# Design review: a nanobody against a HigA family antidote protein

The target is the addiction module antidote protein, HigA family, from Synechococcus lacustris.

Target sequence: MLLDAAGCLNDRSTTVITSRPPISPGEVLKEEFLDPLGINTYRLCKDTGLRATQVGEIIRGKRAITDETDALLCRYLGLSRGFWRRMQVGYDSRRKDRDLQRLEARVIPFKELLQQECQASERAGC

Starting nanobody, numbered sequentially along the chain: QVQLVESGGGLVQAGGSLRLSCAASGSVYDIASMGWYRQAPGKQRELVAAIIGESTEKYADSVKGRFTISRDNAKNTVYLQMNSLKPGDTAVYYCNLKMLPNYYYAEYWGQGTQVTVSS

Predicted starting complex, target first:
Amino acid sequence: MLLDAAGCLNDRSTTVITSRPPISPGEVLKEEFLDPLGINTYRLCKDTGLRATQVGEIIRGKRAITDETDALLCRYLGLSRGFWRRMQVGYDSRRKDRDLQRLEARVIPFKELLQQECQASERAGC
Amino acid sequence: QVQLVESGGGLVQAGGSLRLSCAASGSVYDIASMGWYRQAPGKQRELVAAIIGESTEKYADSVKGRFTISRDNAKNTVYLQMNSLKPGDTAVYYCNLKMLPNYYYAEYWGQGTQVTVSS
């Protein structure tokens, strides 16, 4: 049985998918780009203008990657603009899923409201 | 959905050459890296070569100077040219793709292709 990118089981004839729990964009930055390319924090900051505390917080998952940071990292590492932002959105969404489900429960779908309004009119003698 | 299809493995005598290819099909975009790992029986899977980001090549020390990785971006295909092969290169070679296909960073593996180098 094969796992897909999100860790779900999937049937693929030529691909073995291994996926892990959601990893932060900072972890991906450090483990998949900085470390393999031999880029330490000093060089990253010098070459991109990012601050050391900012980079450290991103790597530890304590700071989200913004549009400005994404643009600098993408140009530096040869990635398409938005790469880090899109990853940040996915990471944040997975972490907040239970809270978002609670928020969604506060809202009645519009179609259900229309049905309720129709039923109320029928009782009132539409 | 992404599928990785490897080809080019086989049996070769020491000193010979092989060229592996791996084509990624499906919704492929935002590639972080693409490359090759290998695993011999009873050993851990190890990096052989990868292209990280747009064009930066990384090689295992044991293959530097003998193996060359390249990528055809139009076909989403990565190649591994293996020259001066040694019996110690015998392993199953796996294609690896790391990318952000939507909003979720993901890693994909091929099913592997056997490379056997006889003395």

All structures and binding outcomes here are a computer model's predictions, not measurements.

## Step 1: Y105T

Y105T, in the binder's CDR3, scored far below the starting design. The tyrosine had rested on a hydrophobic patch formed by target V28, F83 and M87, whereas threonine only grazed target T18, R20 and I23. The pose shifted, and binder K98 lost its packing against target E32. Threonine was probably too short and polar for this patch.

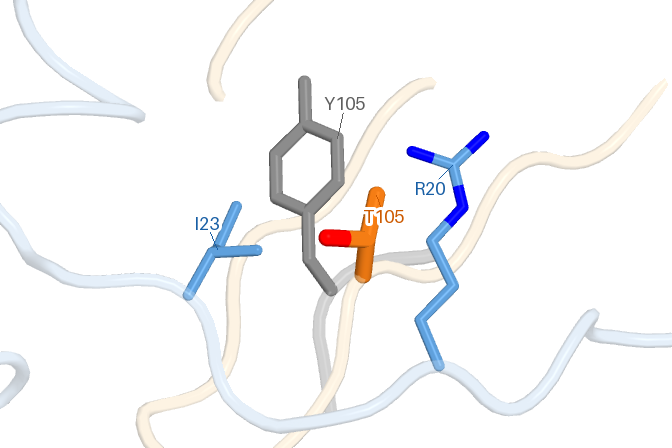
Y105T near target R20 and I23, with the old binder overlaid on the new pose (old side chain gray, new orange, target residues blue). Only one of the repeated predictions is pictured each time, with dashes for its possible hydrogen bonds; a bond that most other predictions lack is treated as absent in the text.

## Step 2: D30I+Y105H

D30I+Y105H was predicted to weaken binding greatly. In CDR1, isoleucine kept the contact with target F83 but gave up the aspartate's salt bridge to target R86. Binder H105 left the hydrophobic patch for a hydrogen bond with target E32, and the binder moved, losing backbone bonds to target T15 and G78. Either mutation could have been responsible.

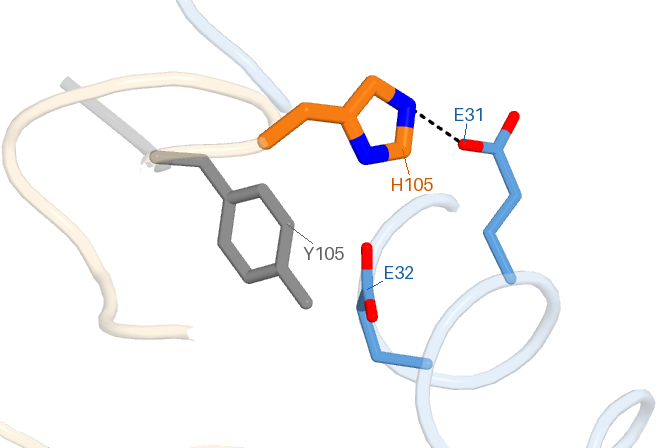
Y105H beside target E31 and E32, with the old binder overlaid on the new pose.

## Step 3: K98N+Y103L

With K98N+Y103L, both in CDR3, predicted binding was much weaker. The lysine had formed a salt bridge with target E32, which the shorter, neutral asparagine scarcely reached. In a shifted pose, binder L103 kept target R86 and exchanged target V89 for M87 and G90. The missing charge pair was a plausible cause, though it was not isolated.

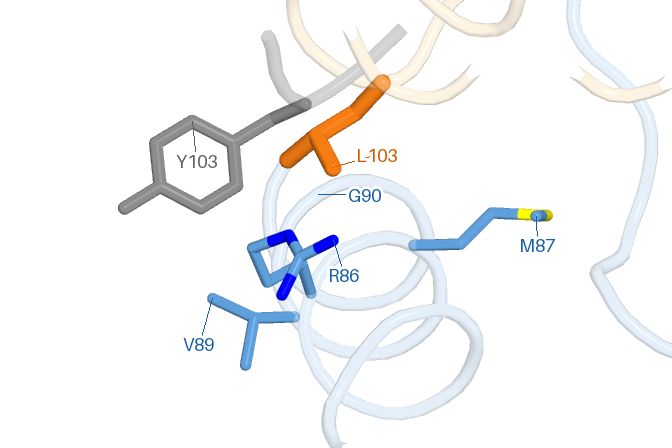
Y103L among target R86, M87, V89 and G90.

## Step 4: I52E

I52E, in CDR2, scored far below the current lead, still the starting design. The isoleucine had lain against target F33 and L37, and with glutamate the binder could not be placed reliably. Burying a charge against these nonpolar helix residues was probably too costly.

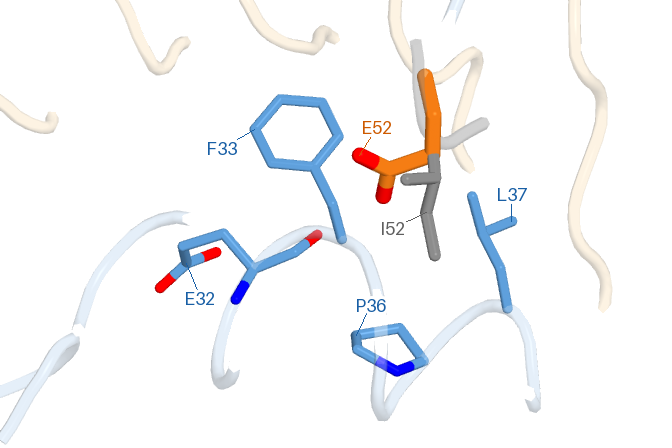
I52E with target E32, F33, P36 and L37.

## Step 5: A32W+K98D

Predicted binding was far weaker with A32W+K98D, and no dependable pose emerged. In CDR1, binder A32 had fitted against target F33 and F83, where tryptophan may have lacked room. K98D put a negative charge where the lysine had paired with target E32. Crowding, repulsion or both could explain the result.

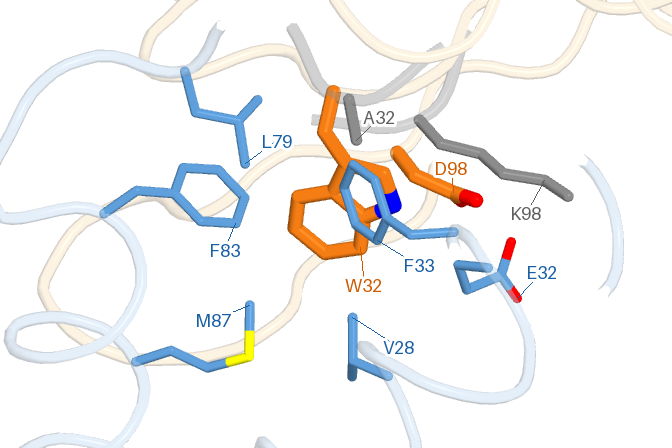
A32W+K98D with target V28, E32, F33, L79, F83 and M87.

## Step 6: G53R+Y108L

G53R+Y108L was predicted to weaken binding sharply. The CDR2 glycine had only brushed the target, while arginine lay along target loop residues G78 and L79 and hydrogen-bonded to target S80. The binder shifted toward target P36 and L37, losing its backbone bond to target G78 and the contact of binder I52 with target F33. In CDR3, leucine preserved the tyrosine's contact with target I17, so the arginine's bulk seemed the likelier problem.

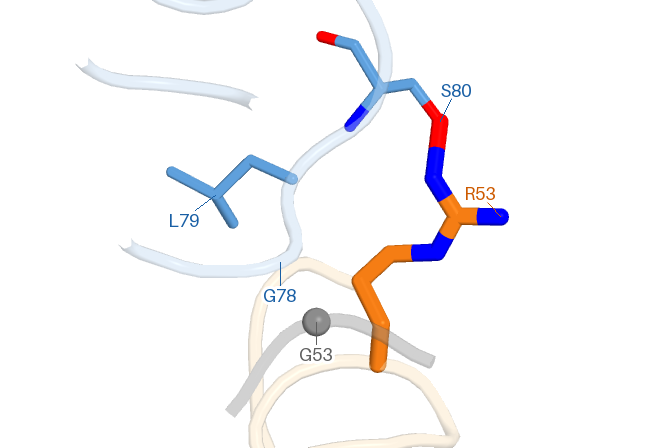
G53R against target G78, L79 and S80, with the old binder overlaid on the new pose.

## Step 7: L100F+Y105Q

The CDR3 pair L100F+Y105Q scored below the current lead. Binder L100 had touched target F83, R86 and M87. In the altered pose, phenylalanine met target V28, E32 and M87, while binder Q105 rested on target I23. The new ring may have partly filled the space left by the tyrosine, at the expense of the leucine's former contacts.

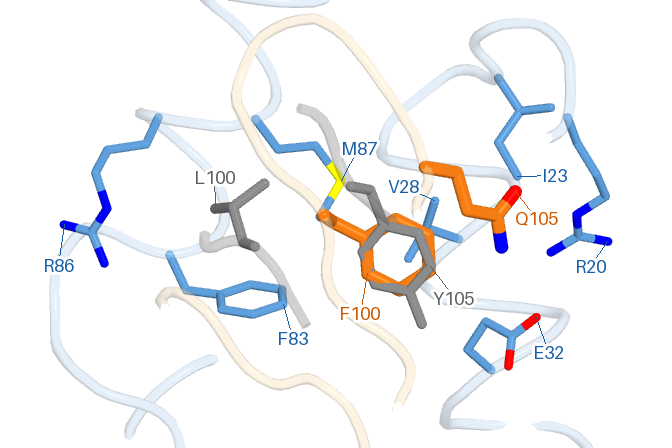
L100F+Y105Q with target R20, I23, V28, E32, F83, R86 and M87.

## Step 8: I52V+Y105P

I52V+Y105P gave much weaker predicted binding, with no trustworthy pose to inspect. Valine shortened the side chain that had reached target F33 and L37. Proline removed the ring that had covered target V28, F83 and M87, and may also have distorted CDR3.

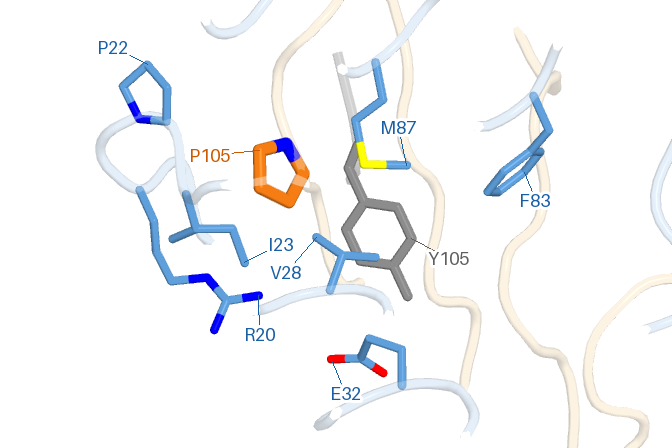
Y105P with target R20, P22, I23, V28, E32, F83 and M87.

## Step 9: E54I+Y103M

E54I+Y103M was predicted to weaken binding. In CDR2, isoleucine kept the glutamate's packing and hydrogen bond with target G78, a bond that joined the two backbones. Methionine retained target V89 but lost target R86, and neighbouring binder Y104 and Y105 lost target G90 and F83, respectively. Looser CDR3 packing was the more visible explanation.

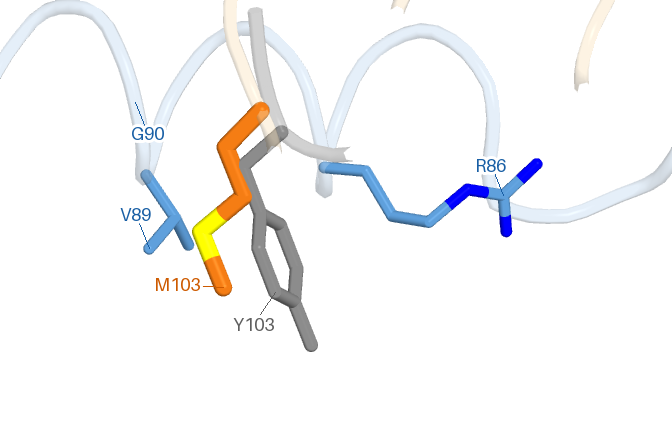
Y103M beside target R86, V89 and G90.

## Step 10: E54D+Y104E

E54D+Y104E scored above the starting design and became the current lead. Aspartate preserved the contacts with target G78. In CDR3, binder Y104 had leaned on target G90 and R94, and glutamate kept only the latter. An acidic group beside that arginine plausibly improved the charge match, though neither mutation was tested alone.

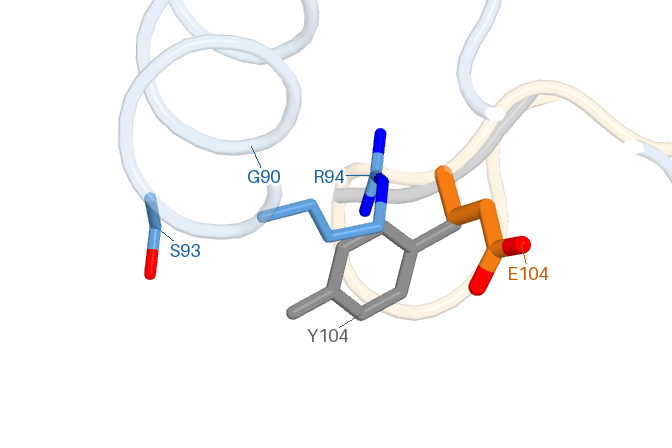
Y104E near target G90, S93 and R94.

## Step 11: L100I+Y103S

With L100I+Y103S, predicted binding was weaker than for the new lead. Isoleucine kept target M87 but traded target F83 and R86 for V28. Serine left target R86 and V89, touching target Y91 and bonding to the backbone of target I23. The pose moved and binder Y105 lost target V28 and M87, suggesting that these CDR3 residues depended on one another for placement.

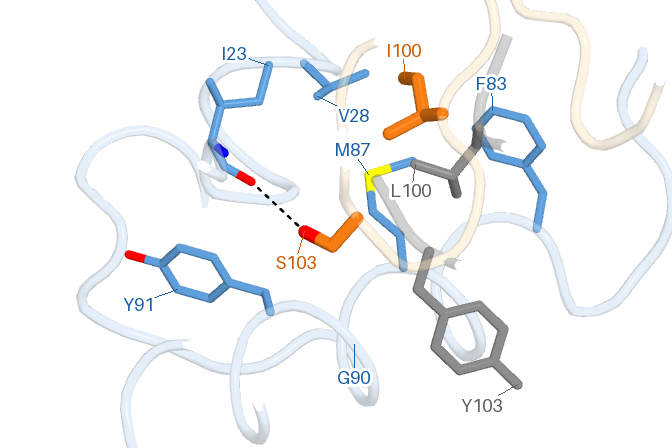
L100I+Y103S with target I23, V28, F83, M87, G90 and Y91, the old binder overlaid on the new pose.

## Step 12: K98V+Y105F

K98V+Y105F scored below the current lead. Valine could not form the salt bridge to target E32 and hardly reached it. Phenylalanine stayed on target V28 and E32, losing target M87 but adding L3 and I23. Because the ring remained well surrounded, the lost lysine was the stronger suspect.

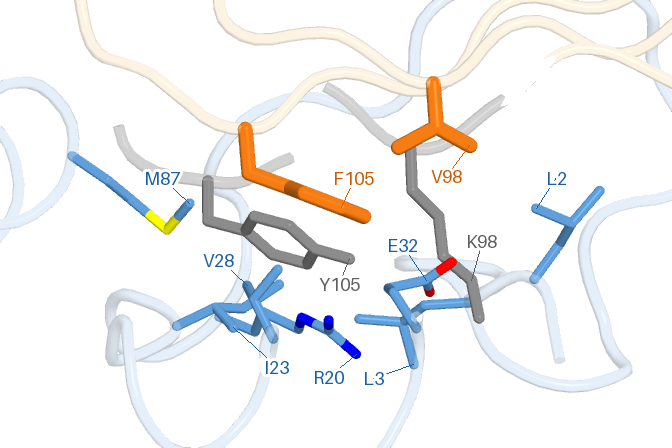
K98V+Y105F with target L2, L3, R20, I23, V28, E32 and M87.

## Step 13: D54H+Y105M

D54H+Y105M left predicted binding about unchanged and was not carried forward. Histidine maintained the backbone bond to target G78. The pose shifted, and of the tyrosine's partners, methionine kept only target V28. This suggested that a nonpolar chain could stand in for the ring at binder position 105.

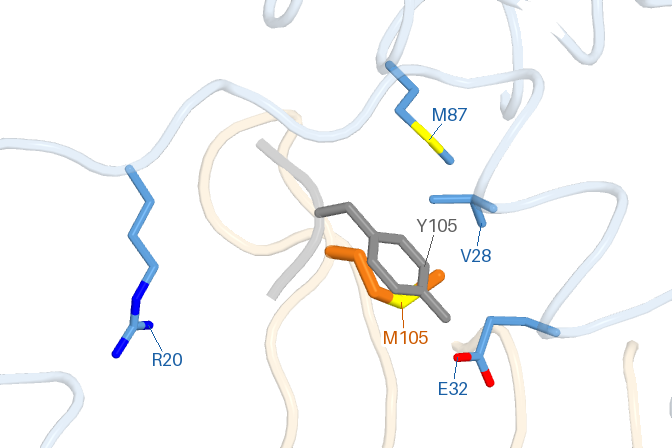
Y105M near target R20, V28, E32 and M87.

## Step 14: S33N+D54E

Predicted binding was weaker with S33N+D54E. The CDR1 serine had made no consistent contact, and asparagine only skimmed target E32. Restoring glutamate at binder position 54 left the contacts with target G78 intact. The contacts did not explain the decline.

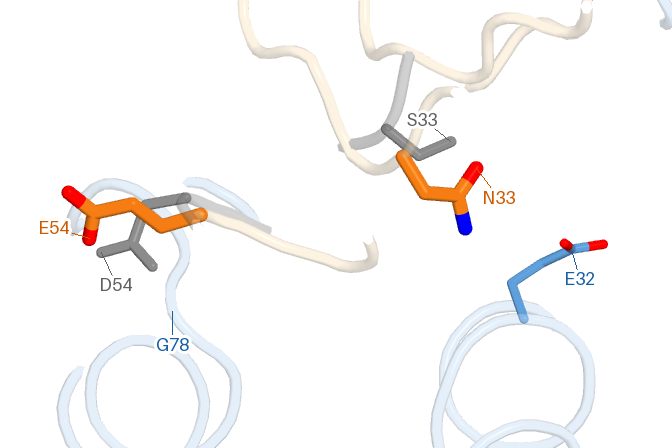
S33N+D54E with target E32 and G78.

## Step 15: Y29T

Y29T, in CDR1, was predicted to strengthen binding and joined E54D+Y104E in the current lead. Neither side chain made lasting contact with the target, so direct interactions did not account for the gain. The pose shifted, perhaps because the smaller residue let CDR1 settle differently.

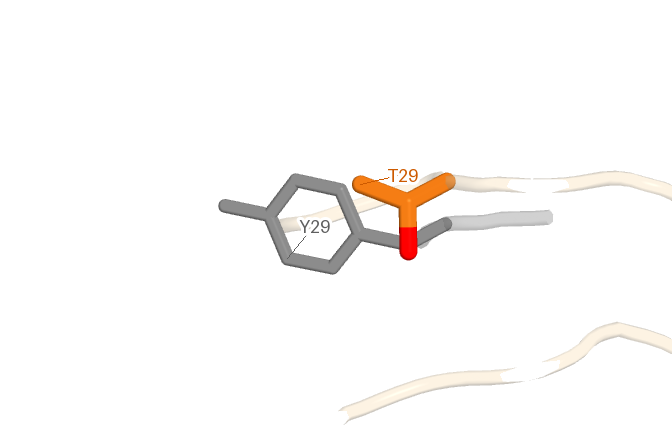
Y29T, with no target residue close enough to draw.

## Step 16: A32K+D54Q

A32K+D54Q scored far below the current lead, and the binder's placement became uncertain. Lysine brought length and charge to the site where alanine had met target F33 and F83. Binder position 54 had held its bond to target G78 through several substitutions, which made A32K the more probable cause.

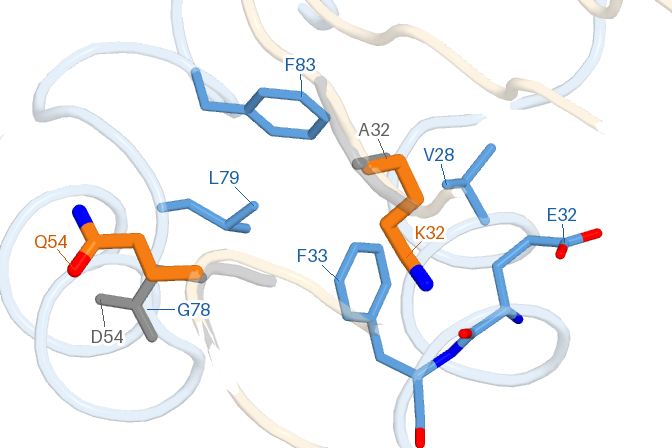
A32K+D54Q overlaid on the earlier design's pose, with target V28, E32, F33, G78, L79 and F83.

## Step 17: T56M+Y105L

With T56M+Y105L, predicted binding was stronger, and both mutations were kept. In CDR2, methionine retained the threonine's contact with target L37 and extended to target L77. Leucine held target V28 and E32 but gave up F83 and M87, and binder L100 lost target R86. Wider hydrophobic coverage by CDR2 may have helped, but the two mutations' effects were not separated.

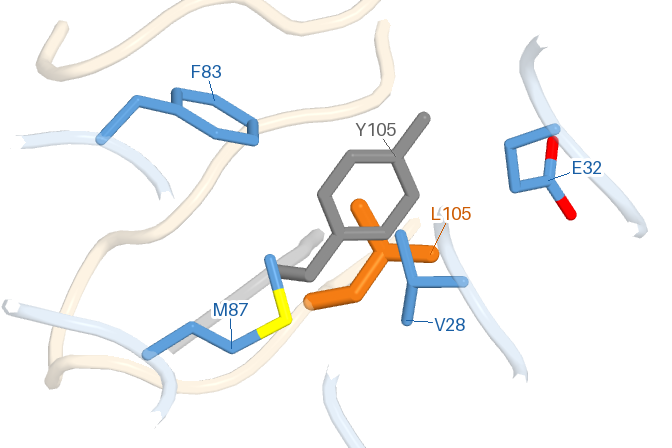
Y105L with target V28, E32, F83 and M87.

## The final design and what the target wants

The best design carried Y29T+E54D+T56M+Y104E+Y105L. It scored far above the start, and its interface was predicted with confidence.

Final sequence: QVQLVESGGGLVQAGGSLRLSCAASGSVTDIASMGWYRQAPGKQRELVAAIIGDSMEKYADSVKGRFTISRDNAKNTVYLQMNSLKPGDTAVYYCNLKMLPNYELAEYWGQGTQVTVSS

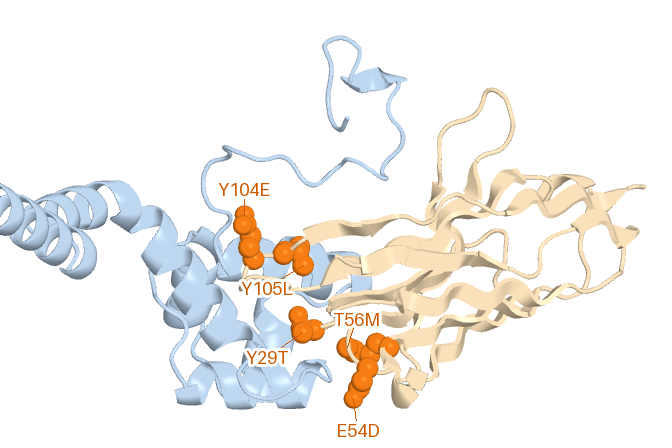
The final complex, with the target pale blue, the binder pale orange and the side chains that differ from the start as orange spheres.

The predictions favor nonpolar side chains against the target's helices: binder A32 on target F33 and F83, binder I52 on target F33 and L37, binder M56 on target L37 and L77, and binder L100 on target F83 and M87. Binder position 105 appears to need a sizeable hydrophobic group reaching target V28, though not necessarily a ring. Binder Y103 is worth keeping against target R86 and V89, although it was never changed alone.

They also favor complementary charges around this core. In the final model, binder D30 paired with target R86, binder K98 with target E32, and binder E104 with target R94. Binder position 54 bonded to target G78 through its backbone and kept that bond with varied side chains, aspartate being the one retained. Threonine was preferred to tyrosine at binder position 29, despite making no regular contact.

The clearest things to avoid in the binder, from single mutations, are glutamate at 52 and threonine at 105. Paired mutations argue less directly against bulk at 32 or 53, loss of the lysine at 98, and other polar residues or proline at 105.